The target was a DUF4160 domain-containing protein from Lachnospiraceae.

Target sequence: MPVPQFNCFFGLRIFYWSKEGRPLEPIHFHVAKRPREHSTKVWILEDRSLKVEYISDDIDKKTLSRVLVMMEQYVNEYISEWEDFFGERATYIKDH

Starting nanobody, numbered sequentially along the chain: EVQLVESGGGLVQAGGSLRLSCVASGITSSNYDMAWYRQPPGNERDWVATILRRSIIYADSVKGRFTVSRDNAKNTLYLQMNSLEPEDTATYYCWDFGYDIWGQGTLVTVSS

Co-folded model of the target and the binder:
């Protein structure tokens, strides 16, 4: 499956890899201008907050912040997309 | 009409703490999306942290040391800075996403 192009905000793509290995990781999305290995990684938590795992050094931080605003606003749509694609309920990292 | 005013900067020794404030005037307290940036001497503004409705995201360089909070009754965004290092020396700015405005900044100097 090619990388999903669910949203493209401010020149950045929000995507996930179609093959995440097994067992399936907790729900997360990447943000990049072009999808590649080690793209910025963002976890969605069970309370619908976002946690950034890492930020790639080629991404503009002001633009990333604007994308994160949009991701949080549409978080339920991203959860639905993940669950529909993988055919499983999302799991969430435990981050207090 | 809409203004952001940072305060709380100053001279502090390495390992010390400071709390910065960003007071918003001329806007509603319901604006959720704001950020802290800093500009080290002779450098461009660098991202520090973003606060959203449900999320707070930090740059790796400050994670674990800096904490953002907000008091909506006072229209004030805070940045609690702990374990300060000389590399944290910068003018600190708050930024409002909705109005796309910056404050005038507050200088933080961390001496070794």
């Amino acid at each position: 499956m090619p990388v999903p192009q669910f949203n493209c905000f401010f020149g950045l793509r929000i995507f996930y890899w179609s093959k995440e290995g097994r067992p399936l990781e907790p729900i997360h999305f990447h943000v990049a201008k072009r999808p590649r290995e080690h793209s910025t990684k963002v976890w969605i938590l069970e309370d619908r907050s976002l946690k950034v795992e890492y930020i790639s050094d080629d991404i503009d931080k002001k633009t990333l912040s604007r994308v994160l605003v949009m991701m949080e606003q549409y978080v339920n749509e991203y959860i639905s997309e993940w669950e529909d694609f993988f055919g499983e309920r999302a799991t969430y990292i435990k981050d207090h | 009409e809409v203004q952001l005013v940072e305060s709380g900067g100053g001279l502090v020794q390495a390992g010390g703490s400071l709390r910065l404030s960003c007071v918003a005037s001329g806007i509603t307290s319901s604006n959720y999306d704001m950020a802290w940036y800093r500009q080290p001497p002779g450098n461009e503004r660098d991202w520090v942290a973003t606060i959203l409705r449900r999320s707070i995201i930090y740059a790796d360089s400050v994670k674990g040391r800096f904490t953002v909070s907000r008091d909506n009754a006072k229209n004030t965004l805070y940045l609690q800075m702990n374990s300060l290092e000389p590399e944290d020396t910068a003018t600190y700015y708050c930024w409002d996403f909705g109005y796309d405005i910056w404050g005038q900044g507050t200088l933080v100097t961390v001496s070794s």

Every structure and outcome here was predicted by a model, and no binding was measured.

The first trial swapped Asp33→Pro in the binder's CDR1, and the model judged the result far more likely to bind. Both residues lay against the target's helical Val69, but proline offered that greasy side chain a nonpolar ring instead of a carboxylate, probably a better match. The pose also shifted: binder Arg53 gained a hydrogen bond to the backbone of target Asp47, while binder Arg54 lost its backbone bond to target Glu72. The Pro33 design became the incumbent.

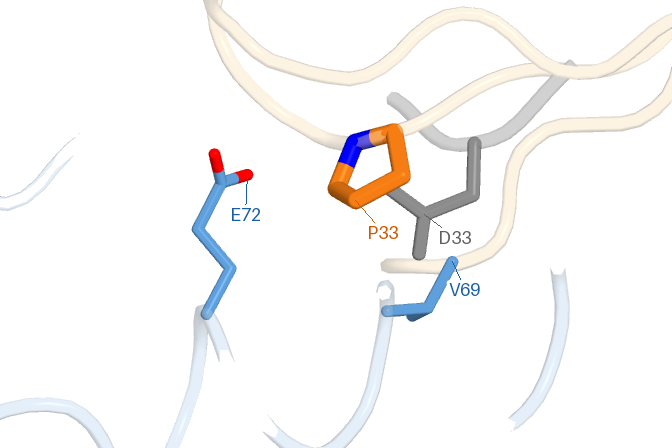
Asp33→Pro beside target Val69 and Glu72, with the old side chain gray, the new one orange and target residues blue. Here and below, any dashes link polar atoms that lie close in one sampled model; the text goes by what most predictions agree on, which may be fewer bonds.

Trial 2 combined Arg53→Lys and Ser55→Gly in CDR2 with Phe97→Trp in CDR3, a set predicted to be very harmful. In the incumbent, Arg53 and Ser55 had hydrogen-bonded to the target backbone at Asp47 and Leu50 respectively, and Phe97 had rested on target Val69. The variant could not be placed reliably, so the damage could not be traced to one swap, and all were dropped.

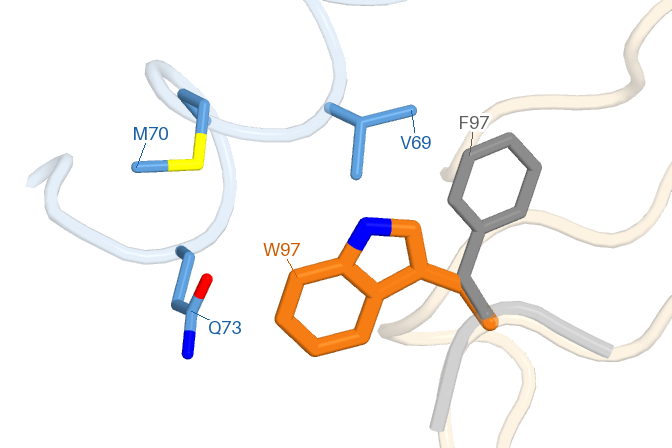
Phe97→Trp, superposed on the earlier pose, with target Val69, Met70 and Gln73.

Tyr58→Glu, in CDR2, made the binder of trial 3 much less likely to bind, by the model. The tyrosine had only grazed target Lys61, yet with glutamate no convincing complex emerged, despite the complementary charge. So faint a contact did not explain the loss; perhaps the ring supported the nanobody's own structure. Tyr58 stayed.

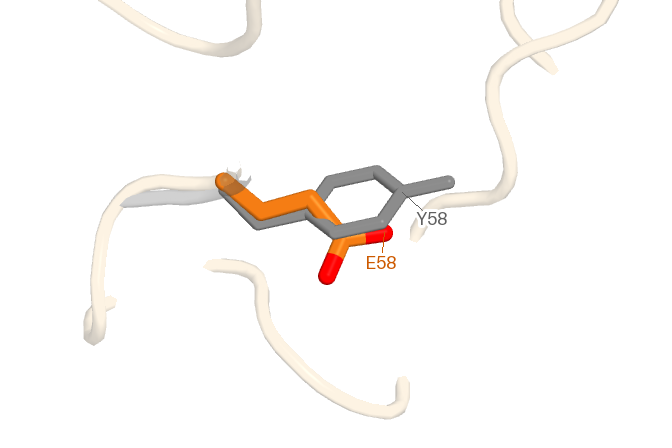
Tyr58→Glu, superposed on the earlier pose, with no target residue near enough to draw.

Trial 4 made the swap Phe97→Gly, which was predicted to be harmful. The ring had covered target Val69, whereas glycine made no lasting contact. The hydrogen bonds from binder Arg53 and Ser55 to the target backbone disappeared too, suggesting that nonpolar bulk in CDR3 helped steady CDR2. The incumbent stood.

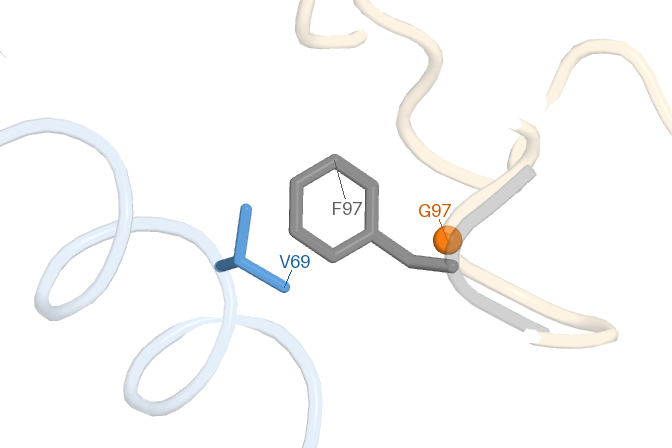
Phe97→Gly next to target Val69.

In trial 5, Ser55→Gly on its own left the binder less likely to bind, by the model. The serine had hydrogen-bonded to the backbone of Leu50, in a target strand, and glycine held on to nothing. Losing that small polar anchor was the simplest explanation, and the swap was not kept.

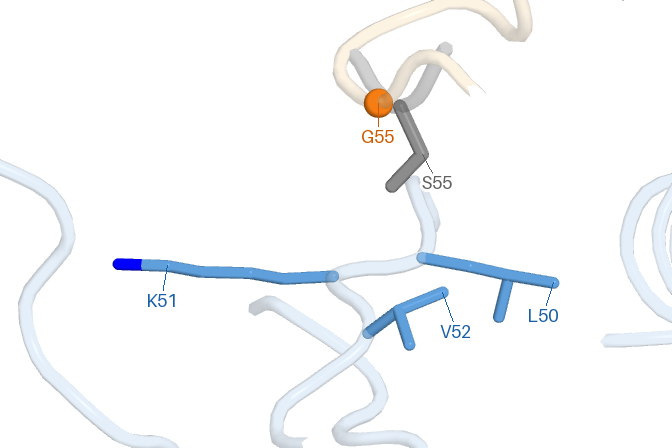
Ser55→Gly alongside target Leu50, Lys51 and Val52.

Trial 6 joined Ser55→Gly to Phe97→Ile and Gly98→Gln in CDR3, and together they were predicted to be helpful. Position 55 again lost its bond, and position 98 had no steady contact before or after. Ile97, however, reached target Arg66 as well as Val69, its compact branched shape perhaps fitting the helix surface better than a flat ring.

The pose moved, with binder Tyr37 now bonding to the backbone of target Lys62, and binder Trp47 trading that lysine for target Ile55. Binder Arg54 regained its backbone bond to target Glu72, while Arg53 let go of target Asp47 and Ser49. Since Gly55 alone had hurt, the gain presumably involved the CDR3 swaps, though neither was isolated. All three passed into the new incumbent.

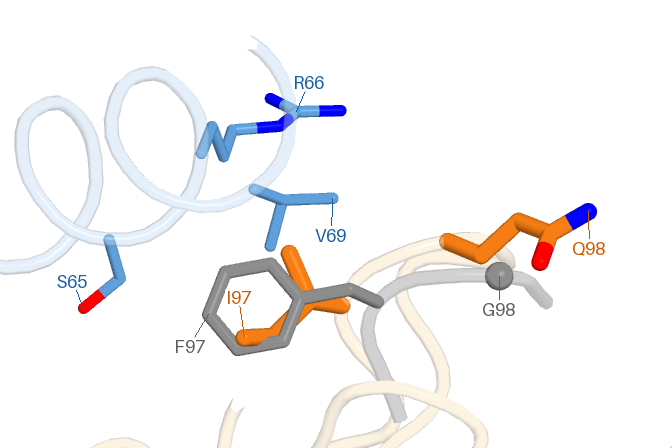
Phe97→Ile and Gly98→Gln, with the old binder superposed on the new pose, beside target Ser65, Arg66 and Val69.

Ile57→Leu, the CDR2 swap of trial 7, was predicted to be strongly harmful. Isoleucine had nestled against Val52 on a target strand, and with leucine the model found no dependable pose. The two are equally large and similarly hydrophobic, so shape was the likely issue: isoleucine branches next to the backbone, which suits an extended chain. Ile57 was retained.

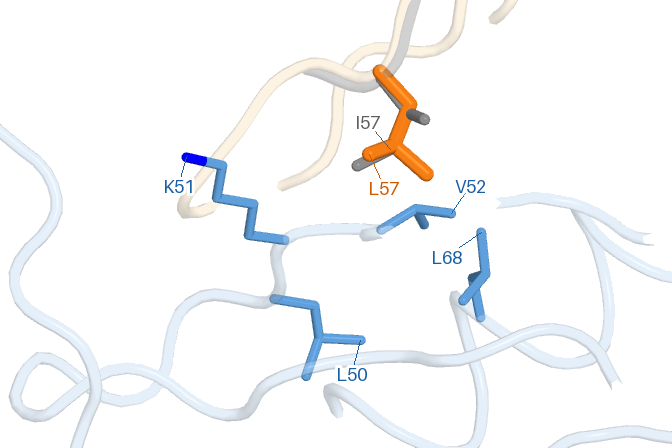
Ile57→Leu, superposed on the earlier pose, with target Leu50, Lys51, Val52 and Leu68.

With Leu52→Lys in CDR2, the trial 8 design was far less likely to bind, by the model. The binder's leucine had sat among target Leu50, Leu68 and Val69, a hydrophobic patch spanning strand and helix. The lysine variant had no credible placement, plausibly because a charge was costly to bury there, even with target Glu72 nearby. It was discarded.

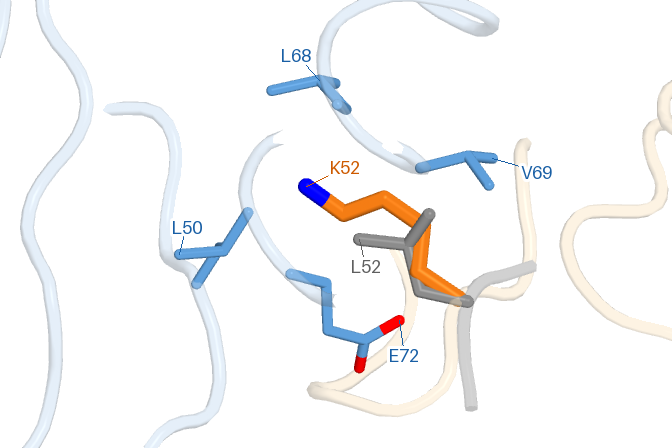
Leu52→Lys, superposed on the earlier pose, among target Leu50, Leu68, Val69 and Glu72.

Trial 9 introduced Thr50→Tyr in CDR2, and the prediction was of severe harm. Threonine had both touched and hydrogen-bonded to Ser65 on the target helix. Tyrosine kept a hydroxyl but carried it on a long, bulky ring, which probably could not fit so close an approach. No trustworthy pose resulted, and Thr50 remained.

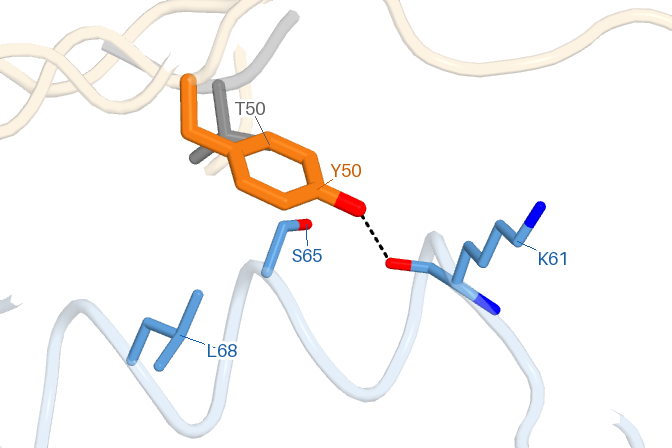
Thr50→Tyr with target Lys61, Ser65 and Leu68.

Arg53→Pro, Ile56→Thr and Ile97→Phe came together in trial 10 and were predicted to be highly harmful. Binder Arg53 had bonded to target Glu72 through its backbone, Ile56 had made no persistent contact, and Ile97 had lain across target Arg66 and Val69. Proline lacks an amide hydrogen and restricts the backbone, making it a suspect, but the complex was too uncertain to assign blame. None was adopted.

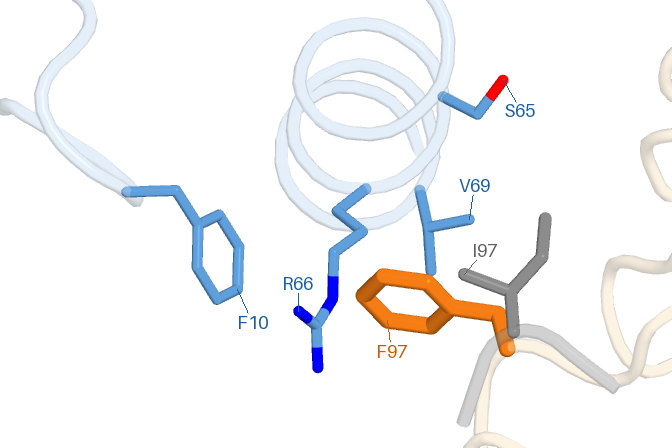
Ile97→Phe, superposed on the earlier pose, with target Phe10, Ser65, Arg66 and Val69.

The model rated trial 11, with Ser29→Ile in CDR1 and Arg54→Ile and Ile57→Glu in CDR2, much less likely to bind. Ser29 had not engaged the target, but Arg54 had leaned on target Ser49 and made a backbone bond to Glu72. The variant did not dock convincingly. Removing a positive charge near target acids could have contributed, as could putting a carboxylate against target Val52. The incumbent was unchanged.

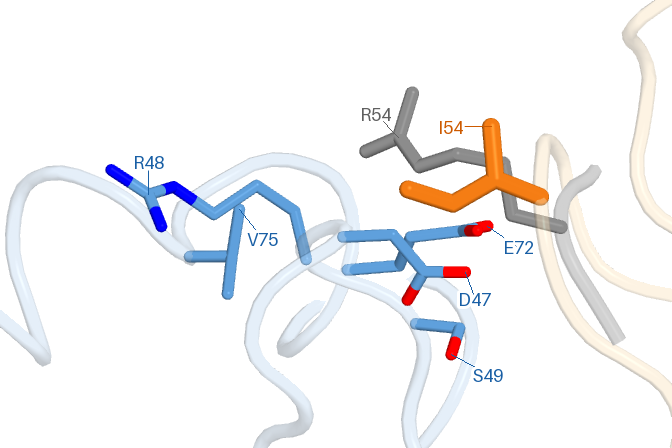
Arg54→Ile with target Asp47, Arg48, Ser49, Glu72 and Val75.

Trial 12 brought together Ser29→Phe, Ile57→Leu and Ile97→Phe, a combination predicted to be harmful. Position 29 still made no steady contact, and Phe97 kept target Val69 but lost Arg66. In a shifted pose, Leu57 left target Val52 for Leu64, Ser65 and Leu68, and binder Tyr37 lost its bond to target Lys62. Leucine could thus be accommodated in this company, though away from isoleucine's partner. The set was rejected, with no single cause established.

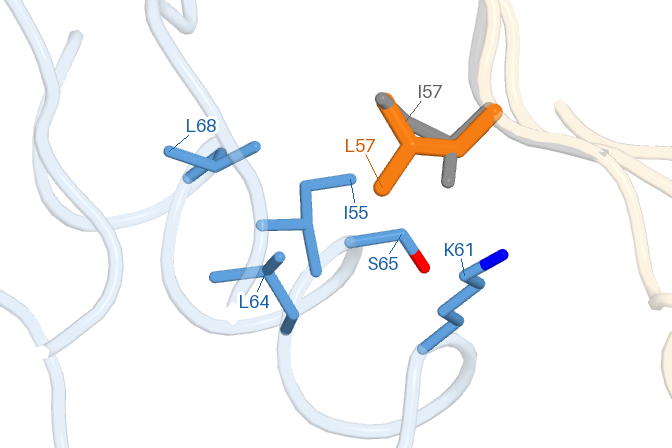
Ile57→Leu, with the old binder superposed on the new pose, near target Ile55, Lys61, Leu64, Ser65 and Leu68.

Leu52→Pro, Arg53→Leu and, in CDR3, Asp100→Gln made the trial 13 design far less likely to bind, by the model. The original residues had supplied, in order, the contact with the target's hydrophobic patch, a backbone bond to its Glu72 and a salt bridge to its Lys62. Proline could have bent the loop, and neutral glutamine could not form a salt bridge. With no reliable pose these possibilities stayed unresolved, and the swaps were set aside.

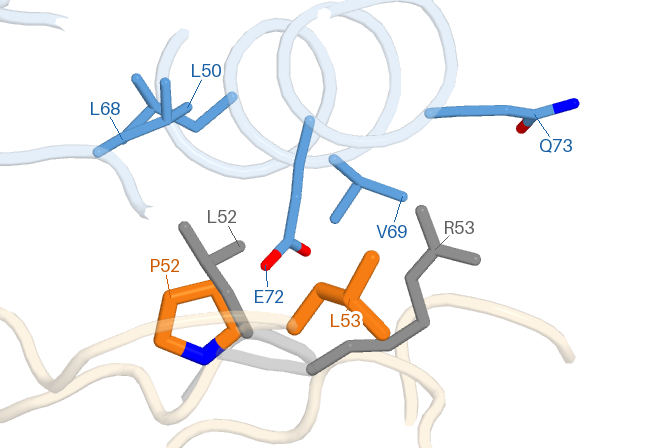
Leu52→Pro and Arg53→Leu, superposed on the earlier pose, with target Leu50, Leu68, Val69, Glu72 and Gln73.

In trial 14, Arg54→Lys was predicted to be harmless but no real improvement. Lysine preserved the contact with target Ser49 and the backbone bond to Glu72, and added a hydrogen bond to the backbone of target Asp47. Either long, basic side chain apparently served, and the incumbent kept its arginine.

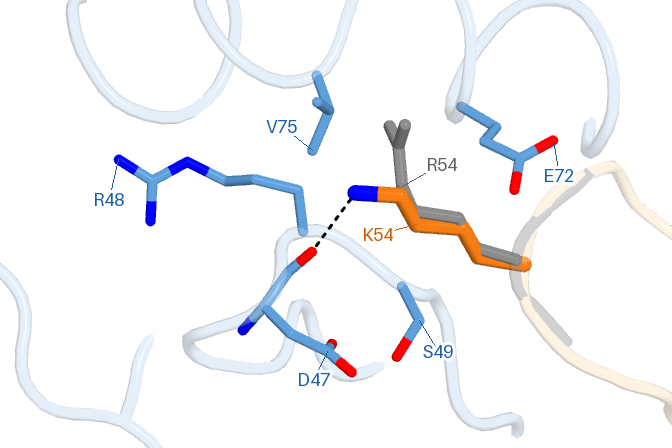
Arg54→Lys beside target Asp47, Arg48, Ser49, Glu72 and Val75.

Trial 15 swapped Leu52→Asn, which the model predicted to be very harmful. Asparagine is close to leucine in size and uncharged, yet the packing against target Leu50, Leu68 and Val69 gave way to an unresolved complex. Taken with the lysine result, this suggested that the patch needed a hydrophobic partner, and that avoiding charge was not enough. Leu52 stayed.

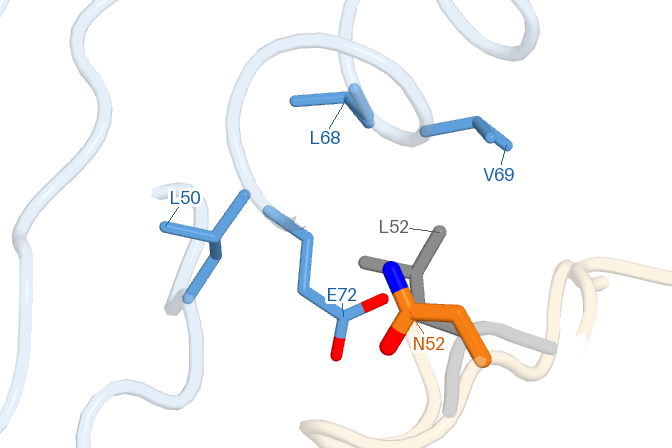
Leu52→Asn, superposed on the earlier pose, among target Leu50, Leu68, Val69 and Glu72.

Ile57→Val left the trial 16 design about as likely to bind as the incumbent, by the model. Valine met target Val52 just as isoleucine had. It is a carbon shorter but branches at the same point, supporting the idea that branching mattered more here than size. Ile57 was carried on.

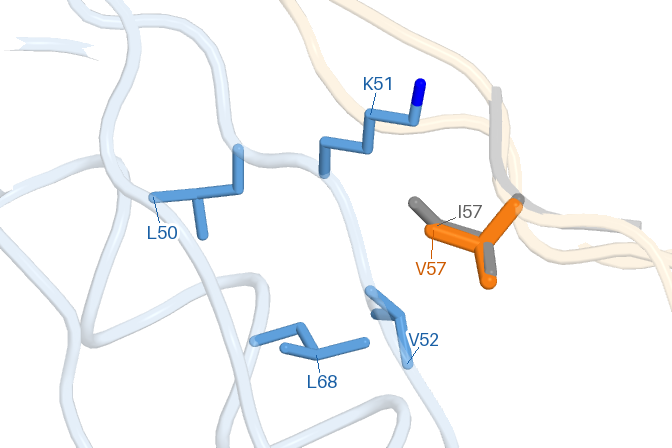
Ile57→Val with target Leu50, Lys51, Val52 and Leu68.

Trial 17 made the swap Tyr32→Pro in CDR1, and it was predicted to be helpful. Neither residue touched the target consistently, so contacts did not account for the gain. A second proline beside Pro33 may have stiffened the loop in a useful shape. This design became the incumbent.

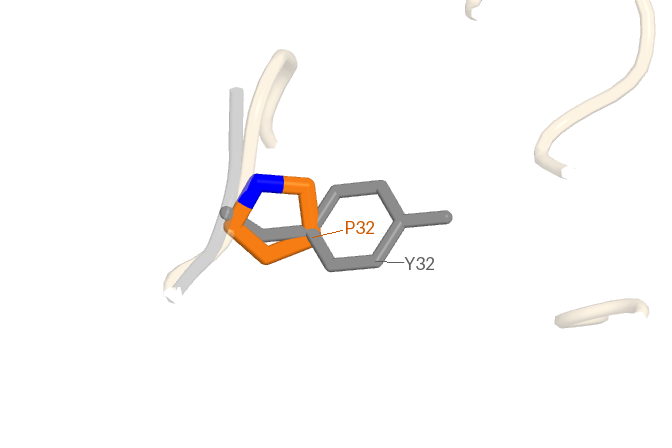
Tyr32→Pro, with no target residue near enough to draw.

That design was the best overall, carrying Tyr32→Pro, Asp33→Pro, Ser55→Gly, Phe97→Ile and Gly98→Gln. By the model, it was far more likely to bind than the starting nanobody, and its interface was confidently predicted.

Final sequence: EVQLVESGGGLVQAGGSLRLSCVASGITSSNPPMAWYRQPPGNERDWVATILRRGIIYADSVKGRFTVSRDNAKNTLYLQMNSLEPEDTATYYCWDIQYDIWGQGTLVTVSS

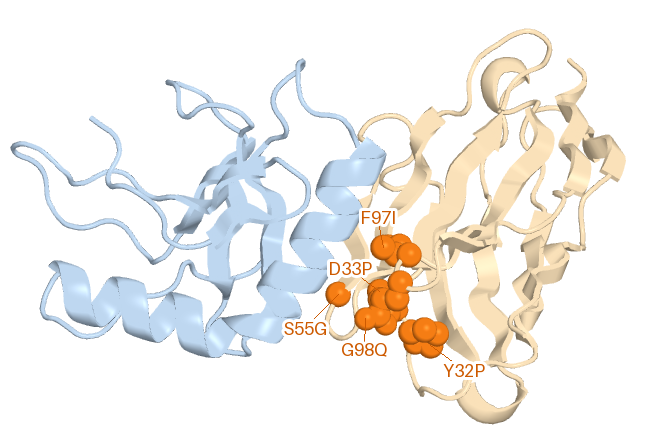
The whole final complex, with the target pale blue, the binder pale orange and side chains that differ from the start as orange spheres.

The predictions favored nonpolar cover for the target's Leu50, Leu68 and Val69, centred on binder Leu52, with Pro33 and Ile97 also meeting Val69. They favored isoleucine or valine at binder position 57 against target Val52, and a small hydrogen-bonding threonine at 50 facing target Ser65. At the edge, binder residues 53 and 54 held target Glu72 through their backbones, with arginine or lysine serving at 54. Around target Lys62 and Arg66, the best design used Asp100 for salt bridges and Trp95 for packing, supported by framework Tyr37 and Trp102 at Lys62 and Trp47 at Ile55 and Lys61, although none of these was varied alone. Proline was preferred at binder position 32 despite making no steady contact.

The predictions argued against polar or charged side chains at binder position 52, a bulky ring at 50, leucine at 57, glutamate at 58 and glycine at 97. Giving up Ser55 was favored only alongside the Ile97 and Gln98 swaps.